Engineer: The binder covers a mostly helical patch on large ribosomal subunit protein eL8 from Archaea, where charged side chains lie beside nonpolar ones.

The target sequence is: MPSYVKFDVSEDLEDQTFEAVETARATGELRIGTNEVTKAVERRNAELVVIAEDVEPPEIVMHLPAICEEKDIPFTFVGKKDDLGRACGIDVYAASVAISEAGDAEDMIEEITDKVKTLKTTE

The starting binder is: DEFVERVRRDLARLRRQYEEARRLGDYALAILILAIYKELLPAYKRGKPAEELEEDFEFAFEFFERLLERARRR

Co-folded model of the target and the binder:
């Protein structure tokens, strides 16, 4: 497990996360890519940050957990950047994505946030 | 054209930051700067609005200056 992956995410939580990304893509707003995600976090314009676990080199995303903690923004992980790119509706992988406007995903994001908060404190 | 020259100037600023991170031995920061450089260059070619692209470069530059300042102090 890469050092930037701060807790283990179950398959169910991962599936929930992909659904939230897809729903926010359709009805809200996503910020895709390292610069867009970093900008969204620094400006507190992110409701949830999703980070792929298979990013190489890891330096591309390893700053994200720390700045999310500083800005009190929840973050979670998914196993593969190719799958995250697919959930975002793009033809390329996505190392990270920020949900900047939840749209219809608001309740999903709240549930994910509660789950990762528990994982972060016990891990 | 004038927009193209502005983009070239912005990329040169990021390149200088990359070189400074390497000189300071902060290779993690250098890798991150290079990754953002590679992310922003294709956005220009894909026709991202000029105002948004300029904002992306200014944000990246300011963010990396903060990280470089930390690296200079260590």
């Amino acid at each position: 497990m890469p050092s930037y992956v701060k807790f283990d995410v179950s398959e169910d939580l991962e599936d929930q996360t992909f659904e939230a990304v897809e729903t926010a893509r359709a009805t809200g707003e996503l910020r895709i890519g390292t610069n867009e995600v970093t900008k969204a976090v620094e400006r507190r314009n992110a409701e949830l940050v999703v980070i792929a676990e298979d990013v190489e080199p890891p330096e591309i995303v390893m700053h994200l957990p720390a700045i999310c903690e500083e800005k009190d923004i929840p973050f979670t992980f998914v196993g593969k950047k190719d799958d995250l790119g697919r959930a975002c509706g793009i033809d390329v992988y996505a190392a990270s994505v920020a949900i900047s406007e939840a749209g219809d995903a608001e309740d999903m994001i709240e549930e994910i946030t509660d789950k990762v908060k528990t994982l972060k404190t016990t891990e | 054209d004038e927009f193209v020259e502005r983009v070239r100037r912005d990329l040169a600023r990021l390149r200088r930051q990359y070189e400074e991170a390497r000189r300071l031995g902060d290779y993690a920061l250098a890798i991150l700067i290079l990754a953002i450089y590679k992310e922003l260059l294709p956005a220009y070619k894909r026709g991202k609005p000029a105002e948004e692209l300029e904002e992306d470069f200014e944000f990246a530059f300011e963010f990396f200056e903060r990280l470089l300042e930390r690296a200079r102090r260590r």

How does it sit on that surface?

Analyst: Its second helix lies against target G33 to N35 and P57 to H63, while its third runs along target E36 to R43. All structures and binding effects here come from computation, with no experiment behind them.

Engineer: Should binder swap R66K go into the affinity-maturation round?

Analyst: It's optional; predicted binding seems unaffected. Either side chain, on the third helix, forms a salt bridge with target E42, so the positive charge may be what counts. Small contacts made by binder A35 and E39 drop out, and the baseline keeps R66.

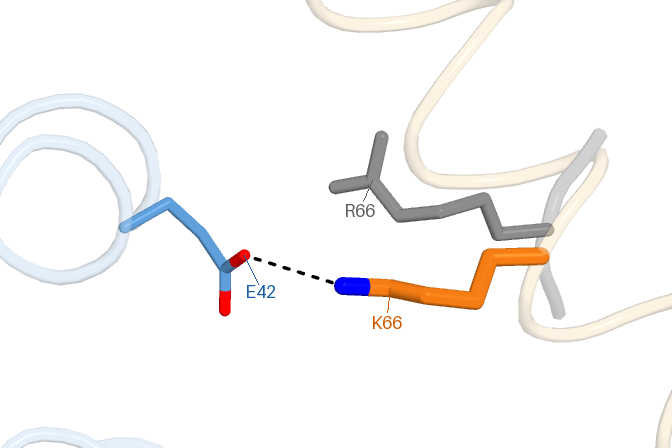
R66K beside target E42, with the old side chain gray, the new one orange and target residues blue. These views use one predicted model apiece and draw its polar contacts as dashes; the discussion ignores those that don't recur across predictions.

Engineer: Could I36Y cost the binder some of its grip?

Analyst: Yes, the predicted grip loosens. Binder I36, on the second helix, rests against target T34 and N35. The variant has no reliable placement, so I can only infer that tyrosine is too bulky there.

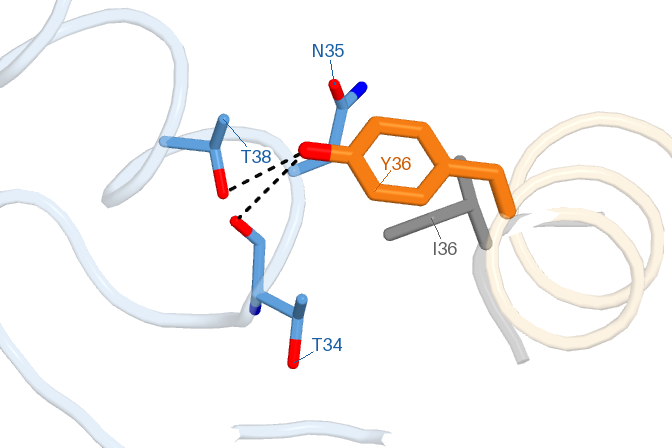
I36Y with target T34, N35 and T38.

Engineer: Can you tell me whether D56Q improves or worsens binding?

Analyst: It's predicted to worsen it. Binder D56, on the third helix, pairs with target K39, though it also sits near the like charge of target E36. The variant's position is uncertain, but losing the attraction probably outweighs relieving the repulsion.

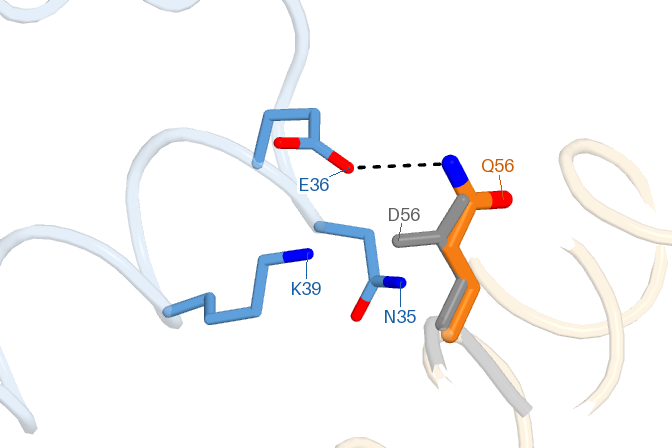
D56Q with target N35, E36 and K39.

Engineer: Suppose I say E55I would impair recognition of the target. True?

Analyst: True, as modelled. Binder E55, also on the third helix, forms a salt bridge with target R43. Isoleucine has no charge to offer, which may be why the variant finds no dependable fit.

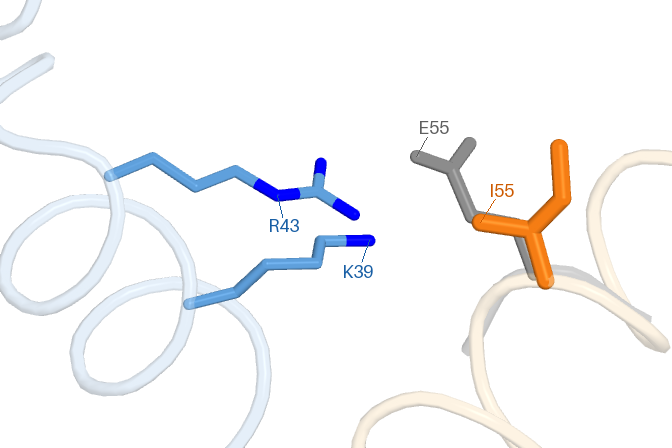
E55I with target K39 and R43.

Engineer: Does E55H favour binding or disfavour it?

Analyst: The prediction strongly disfavours it. Histidine is polar but normally not negative, so it is presumably a poor substitute for glutamate opposite target R43. Its own contacts can't be read with confidence.

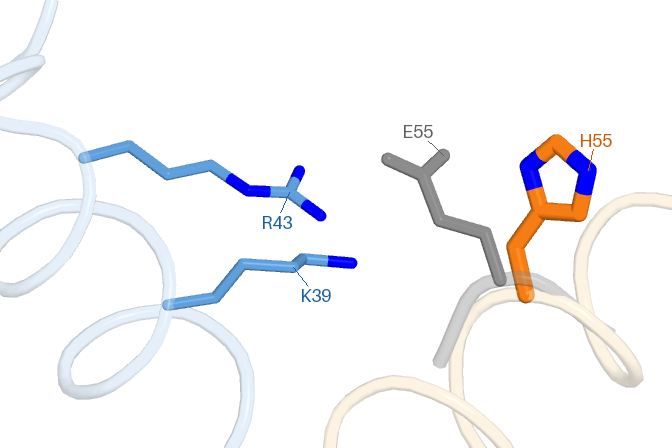
E55H with target K39 and R43.

Engineer: Does I31F belong in the maturation round?

Analyst: No, it seems to undermine predicted binding. Binder I31, on the second helix, nestles against target P57 and E59. No clear binding arrangement emerges with phenylalanine; perhaps its broad ring doesn't fit where a compact, branched side chain does.

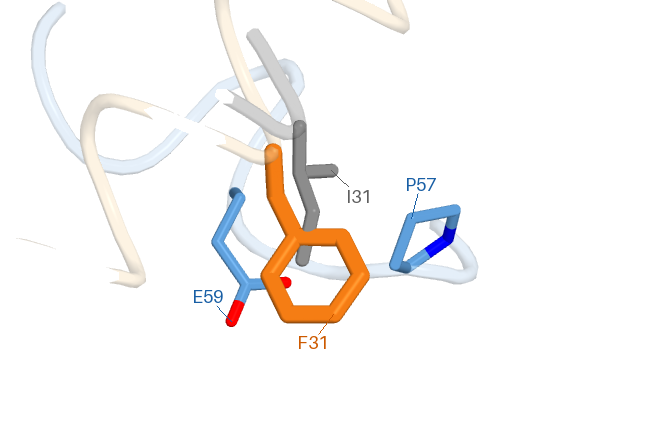
I31F with target P57 and E59.

Engineer: Could E39N weaken the binder's hold?

Analyst: Yes, the modelled hold loosens sharply. Binder E39 reaches from the second helix to target G33 and N35 and hydrogen-bonds to the backbone of T34 and N35. That is the start of a target helix, where exposed backbone NH groups welcome a carboxylate. The variant's placement is unresolved, but shorter, neutral asparagine probably can't fill that role.

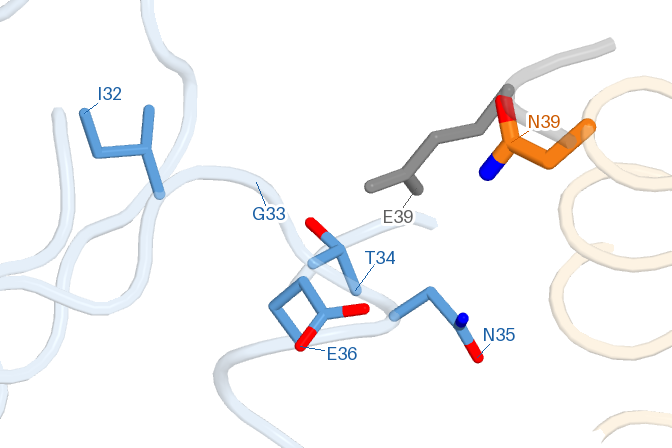
E39N with target I32, G33, T34, N35 and E36.

Engineer: Is binding better or worse with E55D?

Analyst: Better, by prediction. Glutamate pairs with target R43 alone, whereas aspartate bridges to both K39 and R43, and binder E39 gains contact with target T34. Taken with the isoleucine and histidine variants, this suggests the site wants a negative charge, best placed on the shorter side chain. E55D joins the baseline.

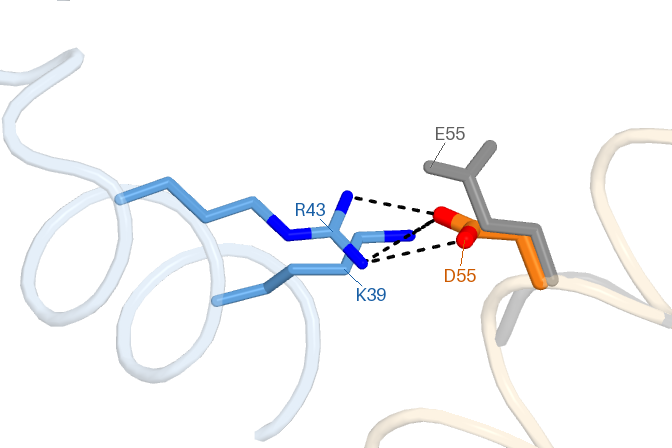
E55D with target K39 and R43.

Engineer: Is it true that A28S would impair recognition?

Analyst: No, computed recognition stays about steady. Binder A28, on the second helix, leans on target E59, while serine only grazes E59 and M62. Binder A35 also loses touch with target I60. Those contacts appear to matter little, and the baseline keeps A28.

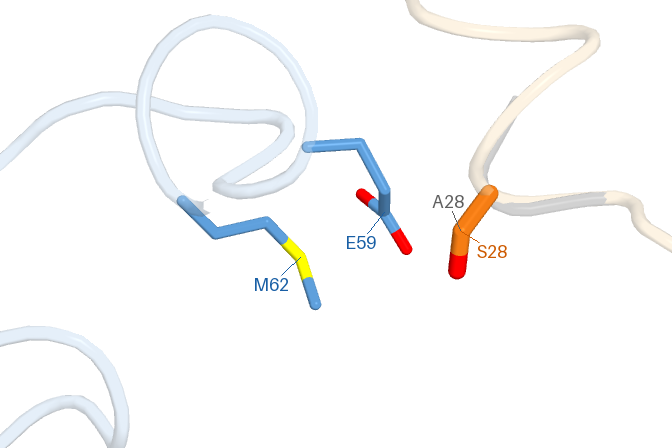
A28S with target E59 and M62.

Engineer: Does F59Q work for binding or against it?

Analyst: Heavily against it, in the prediction. Binder F59, on the third helix, lies across target T38, K39 and E42. Glutamine keeps the K39 contact and hydrogen-bonds to R43, but leaves T38 and E42. That bond evidently can't replace a nonpolar ring covering the carbon-rich parts of these side chains.

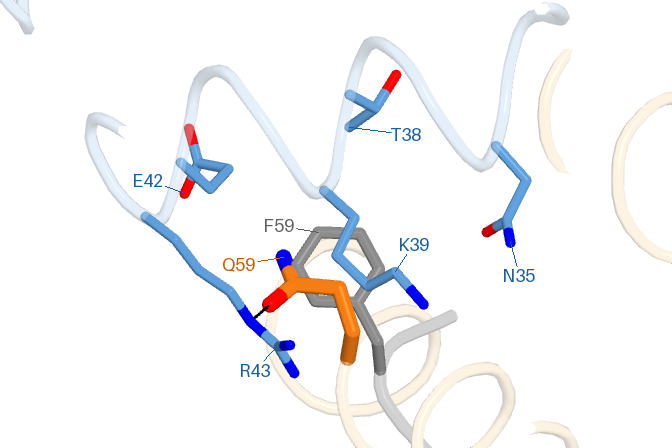
F59Q with target N35, T38, K39, E42 and R43.

Engineer: Should F63Y go forward for maturation?

Analyst: Yes, it seems to boost predicted binding. Both rings, one helical turn beyond binder F59, contact target T38, E42 and H63, and binder E39 picks up contact with target N35. The hydroxyl may suit these polar surroundings, though no hydrogen bond appears to confirm that. The baseline now carries E55D/F63Y.

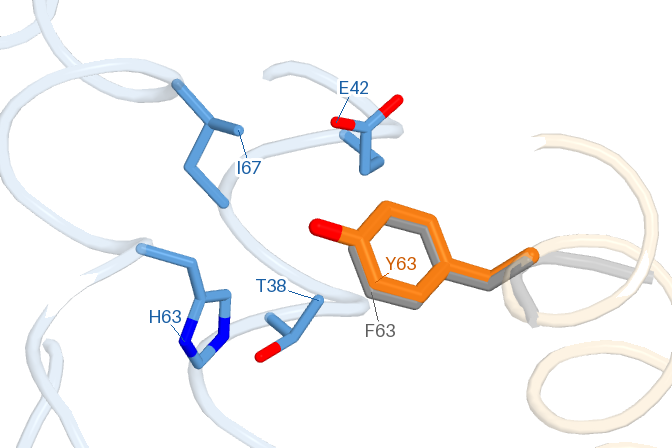
F63Y with target T38, E42, H63 and I67.

Engineer: Could L40I cost some grip?

Analyst: Yes, the grip is expected to loosen. Leucine and isoleucine alike only brush target N35 from the second helix, so contacts don't explain it. Isoleucine's branching near the backbone might suit that helix less well.

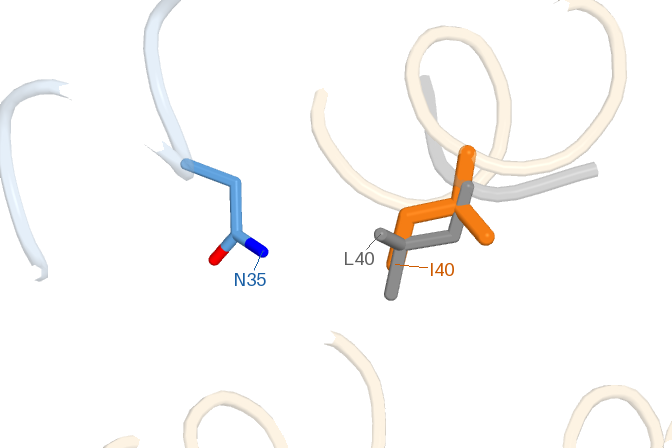
L40I with target N35.

Engineer: Does F61L improve or worsen binding?

Analyst: It improves predicted binding. Neither residue at this third-helix position keeps steady contact with the target, and binder E39 even loses its contact with target N35. The interface gives no explanation, though packing within the binder might change. F61L enters the baseline.

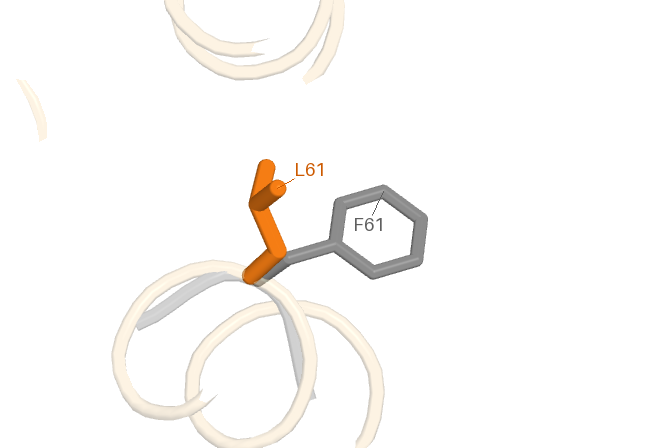
F61L, with no target residue close enough to be drawn.

Engineer: Say I claim A71S impairs recognition. Does that hold?

Analyst: No, modelled recognition is about the same. Near the end of the third helix, neither alanine nor serine engages the target consistently, so a small polar change plausibly goes unnoticed. A71 stays.

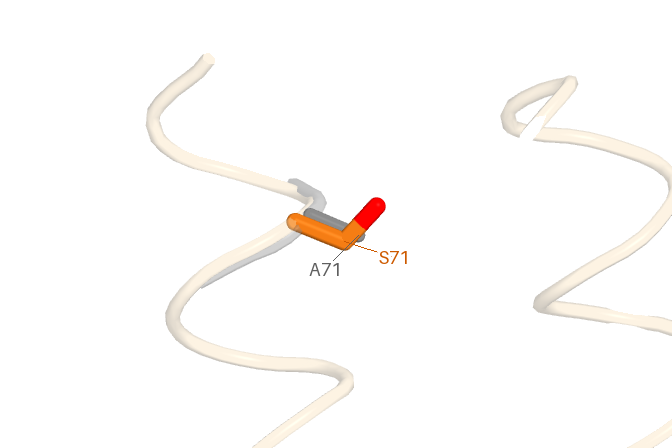
A71S, with no target residue near enough to be shown.

Engineer: Does F59Y favour or disfavour binding?

Analyst: It greatly disfavours predicted binding. The close fit of binder F59 against target T38, K39 and E42 gives way to an uncertain placement. Since glutamine also does badly, I infer that this spot wants a wholly nonpolar ring and can't accommodate a hydroxyl.

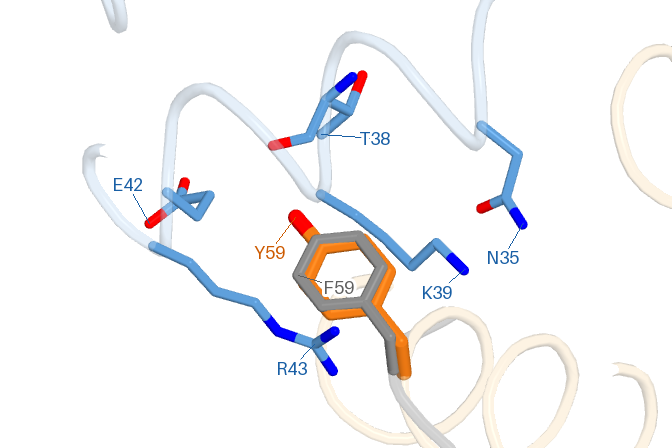
F59Y with target N35, T38, K39, E42 and R43.

Engineer: Is I36V one for the maturation round?

Analyst: Yes, it seems to boost computed binding. Valine keeps isoleucine's contact with target N35 but gives up T34. Meanwhile binder E39 regains contact with target N35 and adds a hydrogen bond to the backbone of target E36. Less bulk may let E39 settle in, which also fits the tyrosine result. I36V is carried forward.

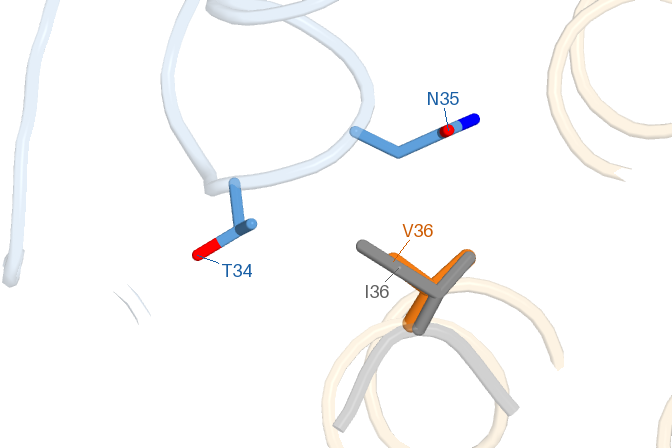
I36V with target T34 and N35.

Engineer: Could D56H loosen the grip?

Analyst: Yes, the predicted grip weakens greatly. In the baseline, binder D56 has a backbone hydrogen bond with target N35 and a salt bridge with K39, despite nearby target E36. Histidine yields no trustworthy placement. Like glutamine, it removes the negative charge and adds size, and either could hurt.

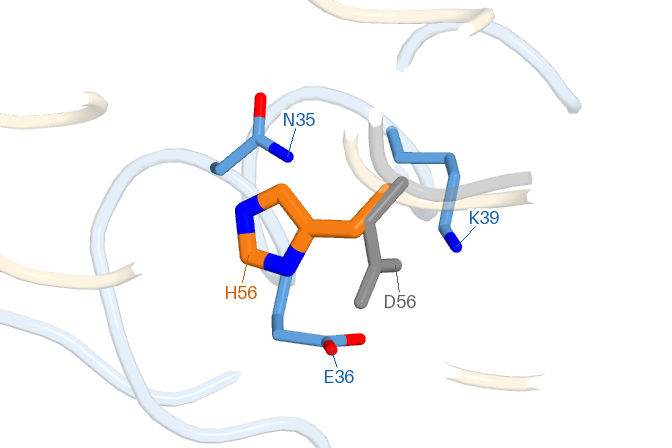
D56H, laid onto the earlier design's pose, with target N35, E36 and K39.

Engineer: Which design comes out best overall?

Analyst: The one carrying I36V/E55D/F61L/F63Y. It is predicted to bind far better than the start, with a confidently modelled interface.

Its sequence is: DEFVERVRRDLARLRRQYEEARRLGDYALAILILAVYKELLPAYKRGKPAEELEDDFEFALEYFERLLERARRR

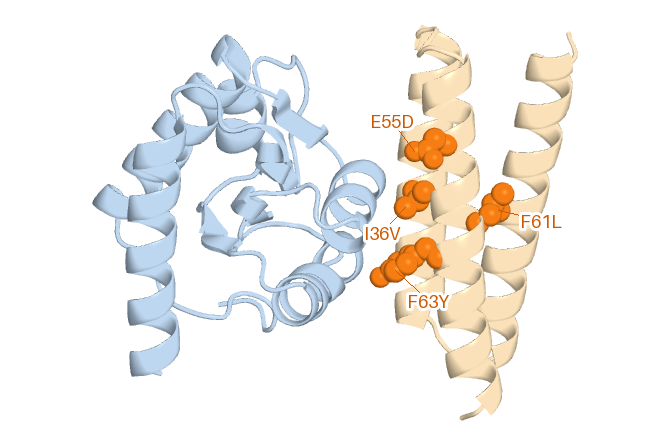
The whole final complex, with the target pale blue, the binder pale orange and side chains that differ from the start as orange spheres.

Engineer: So what does this target want from a binder?

Analyst: The predictions favour well-placed acids: binder E39 against the backbone of target T34 to E36, D55 between target K39 and R43, and D56 beside target K39. They favour phenylalanine at binder 59 and tyrosine at 63, both over target T38 and E42, with arginine or lysine at 66 to pair with E42.

On the second helix, compact nonpolar side chains do best: binder I31 against target P57 and E59, and V36 against target N35. Binder L32 and A35 cover target I60, and loop residue K48 pairs with target E36, though no variant probes those. Leucine is preferred at binder 40 and 61, for reasons the contacts don't reveal.

The predictions argue against removing the acids at binder 39, 55 or 56, putting aromatic rings at 31 or 36, and adding polar groups at 59.